Antibody edits against a MoaD/ThiS family protein

The target was a MoaD/ThiS family protein from Chloroflexota: MKLRVEFLGLSRRLAQTKESLVEVGDRATLRSVIRHLAVQYPALVGLVIVPETFDLVSSYMINIDGRRAVTDLDQPAQDGQRLILMFVEAGG

The starting antibody Fv, with each chain numbered sequentially, was: VH: QVQLVQSGAEVKKPGASVKVSCKASGYTFTDYIIHWVRQAPGQGLEWVGWIAPEYGNTFYAQKFRGRVTMTRDTSISTAYMELSRLRSDDTAVYYCARQLKRGPSSEMAIDPWGRGTLVTVSS VL: QAVLTQPPSVSGAPGQRVTISCTGSSSDSDAYEPVHWYQQLPGTAPKLLIYENNKRPSGVPDRFSGSKSGTSASLAITGLQAEDEADYYCQSVDIPTVVVVFGGGTQLTVL

This is the structural model for those sequences.
């Protein structure tokens, strides 16, 4: 399946691009998408992506289609999803 | 021309630490990940970890976590690998090597390589 | 632990074709993608030979080729020459851990 990832803030600078097309297996989770991003853009690791667990650091989140924040990275990824990797300001 | 020039050979006793340097030239140092790979005498290649020089973030193989520290000095385009609590099976040639490309098309292909630094650990 | 398995040695006569296999373990790392290959001449640093399964860097002759099918990759060398006598390593990334993995290496002897 194929997903589109859009990078905002520091993640855009570190990835040196605004977006990426990620291809993963048909039963992949969103965490598997994060692992693929860590391979393609290793500079994200330690600053946006937590090493070893492949969670996002507390200042970052994934949003689906700009409408829904993701709370569980172990949920299935879906073909054609648009994932937005975005900064979350502490304290609102 | 891209070049990676490594520091000279080192002889250490068990329990000591070693810090190997890798000076980069011929490209924008902060744009590319530096890998460290070692090779014990007569053995294969073993990945130690990488450093992304722009912000200094690192990722280490589990075997070396707690003993290895990778750093850099962007003002002199130089990467460093420090390995502590040395033991005899740390005897190896230690290579620094650049990731081939900044983008996903390389997917951690590694080129070019430094000439290596021999670290000998003996009592 | 992710493992890339290579035969320890292969041999061939000048002008012949040899292949070197590189096979990933059957654990959660079955999706080794892509695979790269390195040549290490005696007493020298490794040199990138093939990247992204089948691409050749500038200066690598077209008698070196790479392929991948499933968890297995292969390096082919045709028109074998004496200077091809070297150690050859495959390398990839174990996707679940994002750890860089090298194969154990293959010593090529030209008879």

All structures and binding effects described here were computed, and none was measured.

Trial 1, heavy-chain Y55S+E107D, came out far behind the starting design in the prediction. Heavy-chain Tyr55 had lain against target Leu10, Leu14 and Leu47 and hydrogen-bonded to Arg13, while heavy-chain Glu107 only grazed target Val39 and Gln40. Removing the ring from those leucines was a plausible cause, but the variant could not be placed reliably and neither edit was isolated.

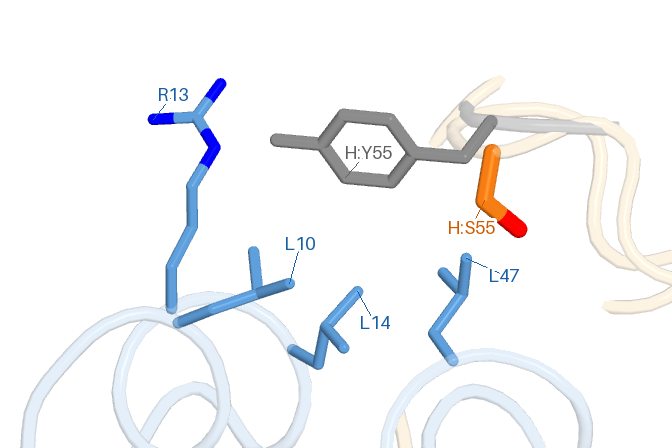
Heavy-chain Y55S on the earlier pose, with the old side chain gray, the new one orange, and target Leu10, Arg13, Leu14 and Leu47 blue. In every panel, a dashed line is a polar contact in that particular model; some don't hold up in repeat predictions, and the text doesn't count them.

In trial 2, heavy-chain E107D + light-chain P96E was expected to hurt badly. The backbone of light-chain Pro96 had hydrogen-bonded to target Arg35. No dependable complex emerged, so the fate of that bond was unknown.

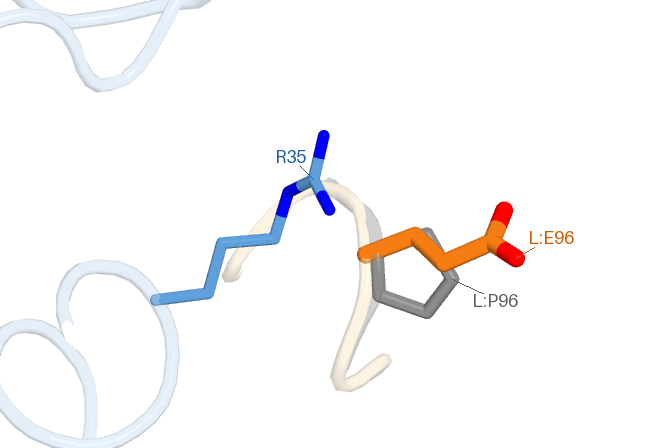
Light-chain P96E on the earlier pose, beside target Arg35.

Trial 3, heavy-chain N57L+R102S, also fell far behind in the prediction. Heavy-chain Asn57 had hydrogen-bonded to the target backbone at Ala43 and Val45, and heavy-chain Arg102 to target Gln16. A leucine side chain cannot make such bonds, which may have mattered, although the variant's placement was too uncertain to tell.

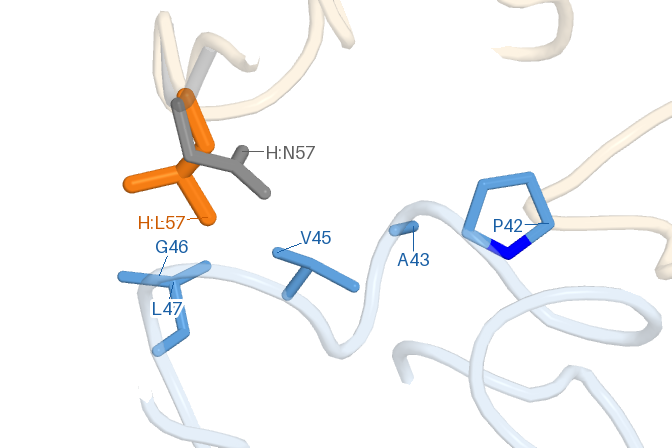
Heavy-chain N57L on the earlier pose, near target Ala43, Val45 and Leu47.

Trial 4 made light-chain P96E alone, and the predicted setback was large. Again there was no trustworthy binding geometry. This edit was enough to damage the starting design, for reasons the old backbone bond to target Arg35 did not explain.

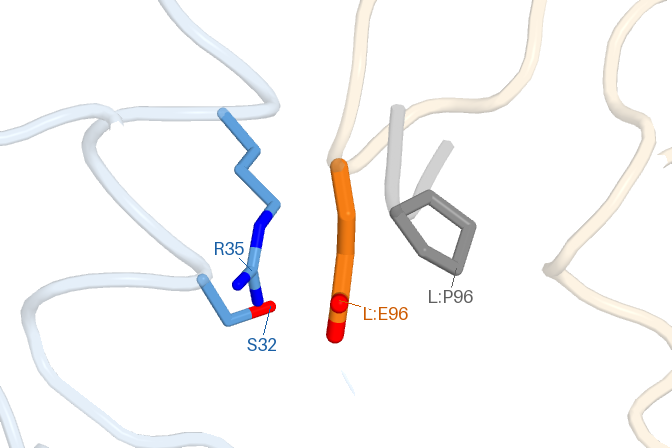
Light-chain P96E on the earlier pose, near target Ser32 and Arg35.

Trial 5, heavy-chain Y55W + light-chain E33Q, came out ahead in the prediction and became the working design. Heavy-chain Trp55 kept only target Leu47 among the tyrosine's partners. Light-chain Gln33 brushed target Val39, where the glutamate had made no lasting contact, and light-chain Ile95 gained packing against target Arg35. Either the larger ring or the removal of a negative charge could have been responsible.

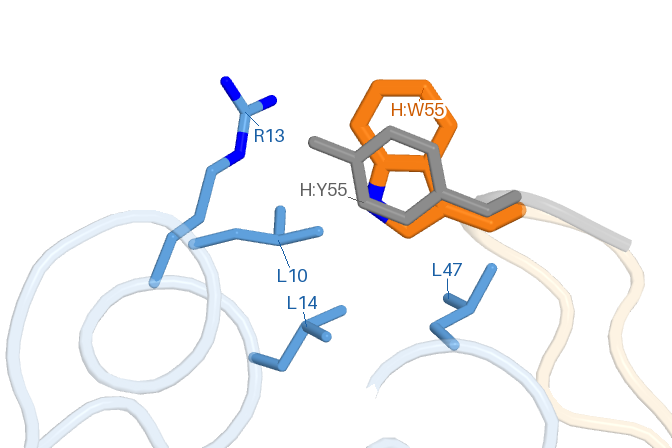
Heavy-chain Y55W with target Leu10, Arg13, Leu14 and Leu47.

Heavy-chain S105P, in trial 6, left the prediction about level and was not kept. Unlike the serine, the proline rested against target Gln40, and neighbouring heavy-chain Pro104 reached target Ala15 and Gln16. Heavy-chain Ala52, however, lost target Ala43, so the added packing came with a loss elsewhere.

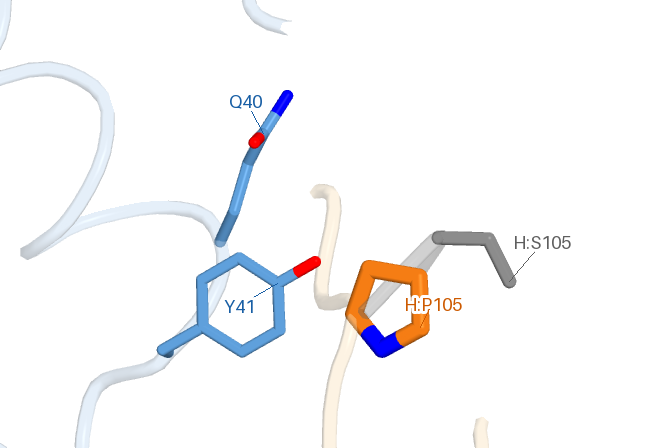
Heavy-chain S105P beside target Gln40 and Tyr41.

Trial 7, heavy-chain A52W+R102N, was expected to hurt. Heavy-chain Trp52 touched target Ala43 just as alanine had, finding no new partner for its bulk, while heavy-chain Asn102 gave up the arginine's faint contact with target Gln16. New contacts from heavy-chain Ser106 to target Gln40 and Pro42 evidently did not compensate.

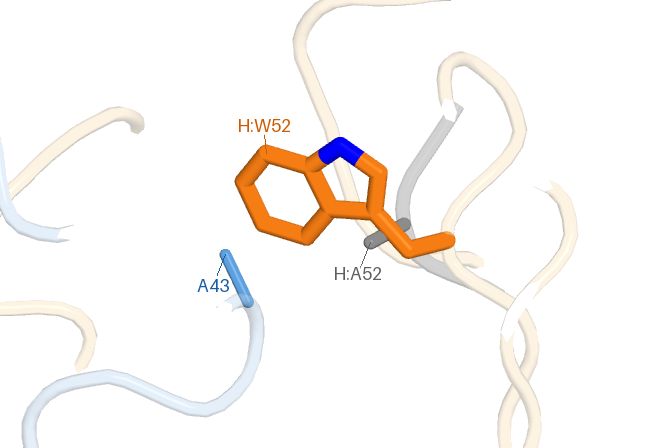
Heavy-chain A52W beside target Ala43.

Trial 8 brought back light-chain P96E, which now came out ahead in the prediction and was carried forward. The glutamate retained the backbone hydrogen bond to target Arg35 and added a salt bridge with it. The only difference from trial 4 was the presence of heavy-chain Trp55 and light-chain Gln33, so the effect of this edit depended on its background.

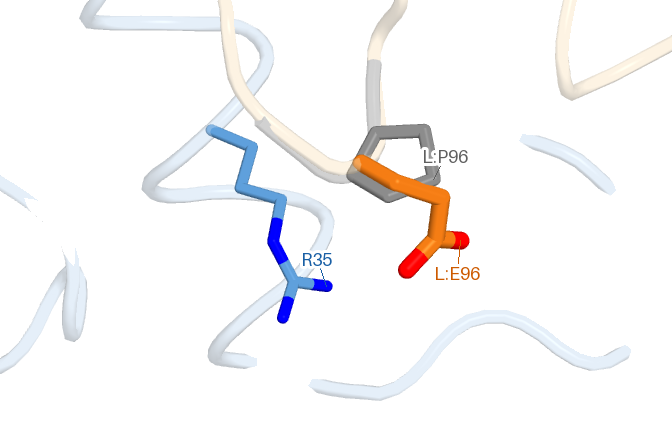
Light-chain P96E beside target Arg35.

In trial 9, heavy-chain R102K+E107Y was expected to help, and both edits joined the working design. Heavy-chain Glu107 had packed against target Val39; the tyrosine covered both Val39 and Gln40 and made a backbone hydrogen bond to the latter. Heavy-chain Lys102 replaced the arginine's hydrogen bond to target Gln16 with a backbone bond and packing. Heavy-chain Asp31 and Ser105 also gained bonds to target Gln16 and Gln40, respectively, suggesting that the pair of edits seated CDR-H3 more snugly.

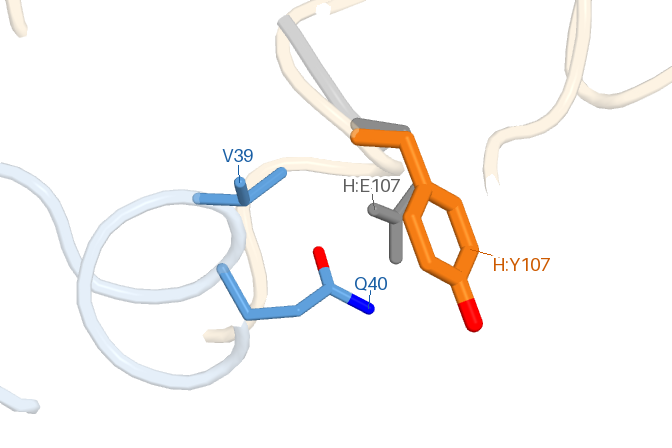
Heavy-chain E107Y with target Val39 and Gln40.

Trial 10, heavy-chain G103P+Y107G, made little predicted difference and was set aside. Heavy-chain Gly107 only skimmed target Val39, but heavy-chain Pro103 settled against target Gln16 and Tyr41, where glycine had made just glancing contacts. Packing gained in one part of the loop may have offset the ring lost from another.

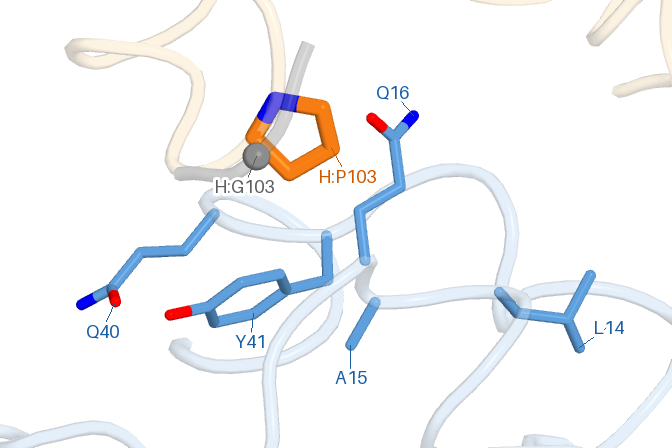
Heavy-chain G103P near target Ala15, Gln16, Gln40 and Tyr41.

With heavy-chain E54D+K102D in trial 11, the prediction was again roughly even, and the working design stood. The shorter heavy-chain Asp54 still formed the salt bridge to target Arg13. Heavy-chain Asp102 let go of target Gln16, but heavy-chain Lys101 hydrogen-bonded to it instead, perhaps covering the loss.

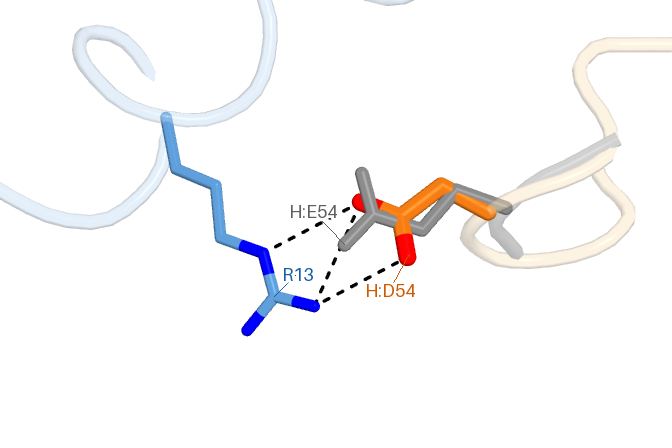
Heavy-chain E54D beside target Arg13.

Trial 12, heavy-chain W50G+K102T, came out behind in the prediction. Glycine removed the packing of heavy-chain Trp50 against target Pro42 and Val45, although heavy-chain Phe59 picked up both at the expense of target Pro51. Target Gln16 again passed from heavy-chain position 102 to Lys101. Since that exchange had been tolerated in trial 11, the missing indole was the likelier cause.

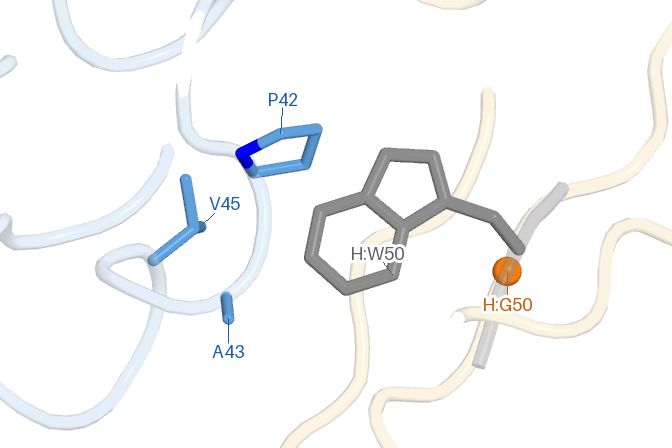
Heavy-chain W50G with target Pro42, Ala43 and Val45.

Trial 13 restored two starting residues with heavy-chain Y107E + light-chain Q33E, and was expected to hurt greatly. Heavy-chain Glu107 scarcely reached target Val39 and Gln40, and heavy-chain Ser105 lost its bonds to their backbone. Light-chain Glu33 lacked the hydrogen bond that the glutamine had by then formed with target His36. Two carboxylates, costly to strip of water, may have been poorly suited to the surface around the hydrophobic target Val39.

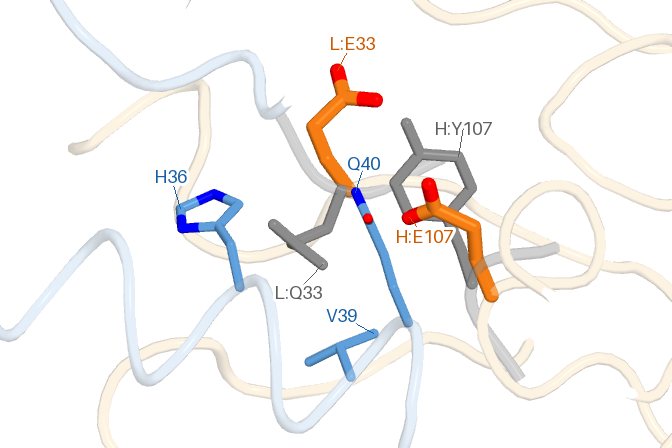
Heavy-chain Y107E + light-chain Q33E with target His36, Val39 and Gln40.

Heavy-chain I33Y + light-chain V98F put trial 14 far behind in the prediction. Heavy-chain Ile33 had fitted against target Pro42 and Ala43, and light-chain Val98 among target Arg35, Ala38, Val39 and Phe54. Aromatic rings may have overfilled one or both sites, but there was no credible model of the complex to confirm it.

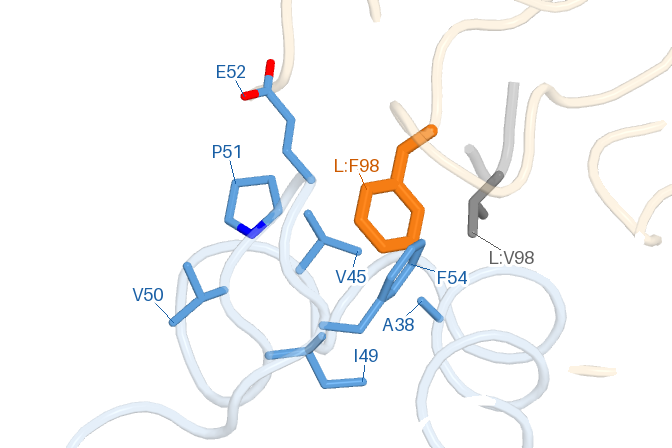
Light-chain V98F on the earlier pose, near target Ala38, Val45, Pro51 and Phe54.

Trial 15, light-chain E96V, was predicted to be about on a par with the working design, which kept its glutamate. Valine preserved the backbone hydrogen bond to target Arg35 without the salt bridge. The gain in trial 8 may therefore have owed more to replacing proline in that background than to adding a charge.

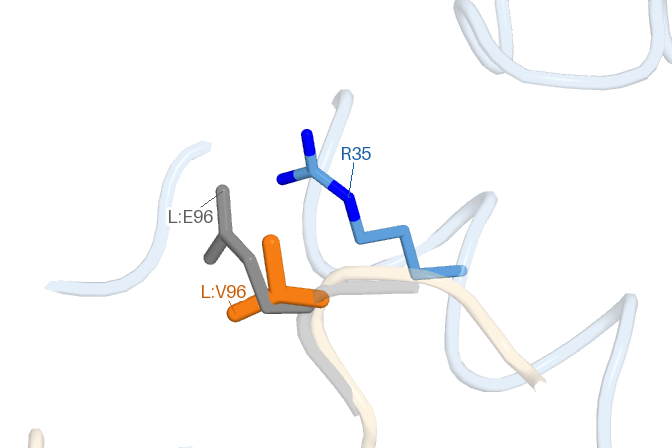
Light-chain E96V beside target Arg35.

Trial 16, heavy-chain Y107L + light-chain Y32N, came out behind in the prediction. Heavy-chain Leu107 made only marginal contact with target Val39 and Gln40, and heavy-chain Ser105 lost hydrogen bonds to the latter. Light-chain Asn32 lost the tyrosine's packing along target Glu23, Val24 and Gly25. Two broad aromatic surfaces went together, so the cost could not be assigned to either.

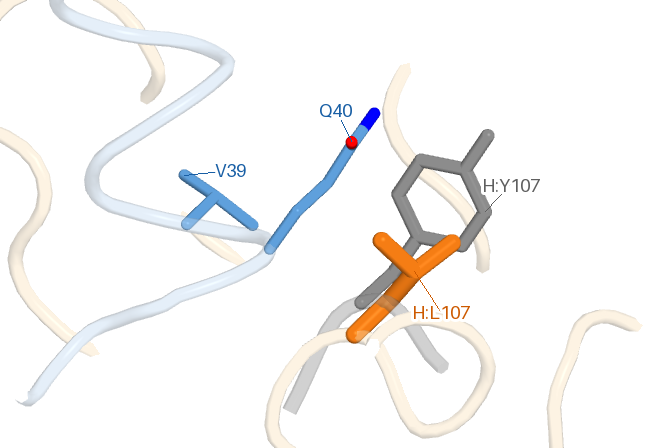
Heavy-chain Y107L with target Val39 and Gln40.

The best design was the one from trial 9, carrying heavy-chain Y55W+R102K+E107Y and light-chain E33Q+P96E. It came out far ahead of the start in the prediction, with a confidently modelled interface.

Its sequence was: VH: QVQLVQSGAEVKKPGASVKVSCKASGYTFTDYIIHWVRQAPGQGLEWVGWIAPEWGNTFYAQKFRGRVTMTRDTSISTAYMELSRLRSDDTAVYYCARQLKKGPSSYMAIDPWGRGTLVTVSS VL: QAVLTQPPSVSGAPGQRVTISCTGSSSDSDAYQPVHWYQQLPGTAPKLLIYENNKRPSGVPDRFSGSKSGTSASLAITGLQAEDEADYYCQSVDIETVVVVFGGGTQLTVL

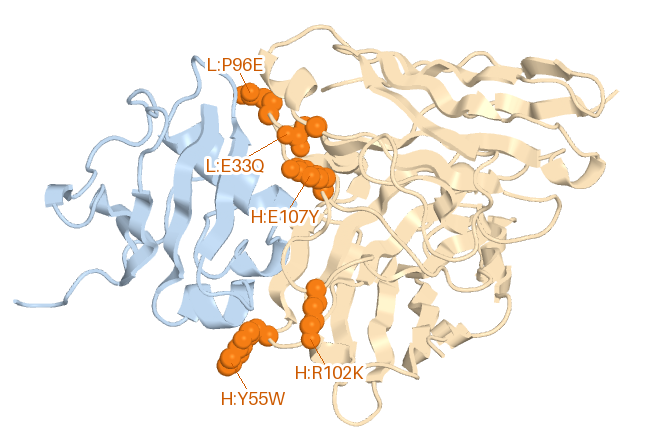
The final complex, with the target pale blue, the binder pale orange and the side chains that differ from the start as orange spheres.

Overall, the predictions favored hydrophobic cover over target Val39, Pro42, Ala43, Val45 and Leu47. This came from aromatics at heavy-chain 50, 55 and 107, together with heavy-chain Met108 and compact side chains at heavy-chain 33 and 52 and light-chain 98. Light-chain Tyr32 extended the packing to target Glu23 through Gly25.

Around that core, the favored design placed an acid at heavy-chain 54 for target Arg13, heavy-chain Asn57 against the target backbone, CDR-H3 hydrogen bonds on target Gln16 and Gln40, and a neutral amide at light-chain 33 for target His36. Heavy-chain 102 appeared more forgiving, and light-chain 96 accepted glutamate or valine in the later designs. Mostly on the evidence of paired edits, the predictions argued against enlarging the compact residues, removing aromatic rings without replacing their packing, and putting acids at both heavy-chain 107 and light-chain 33.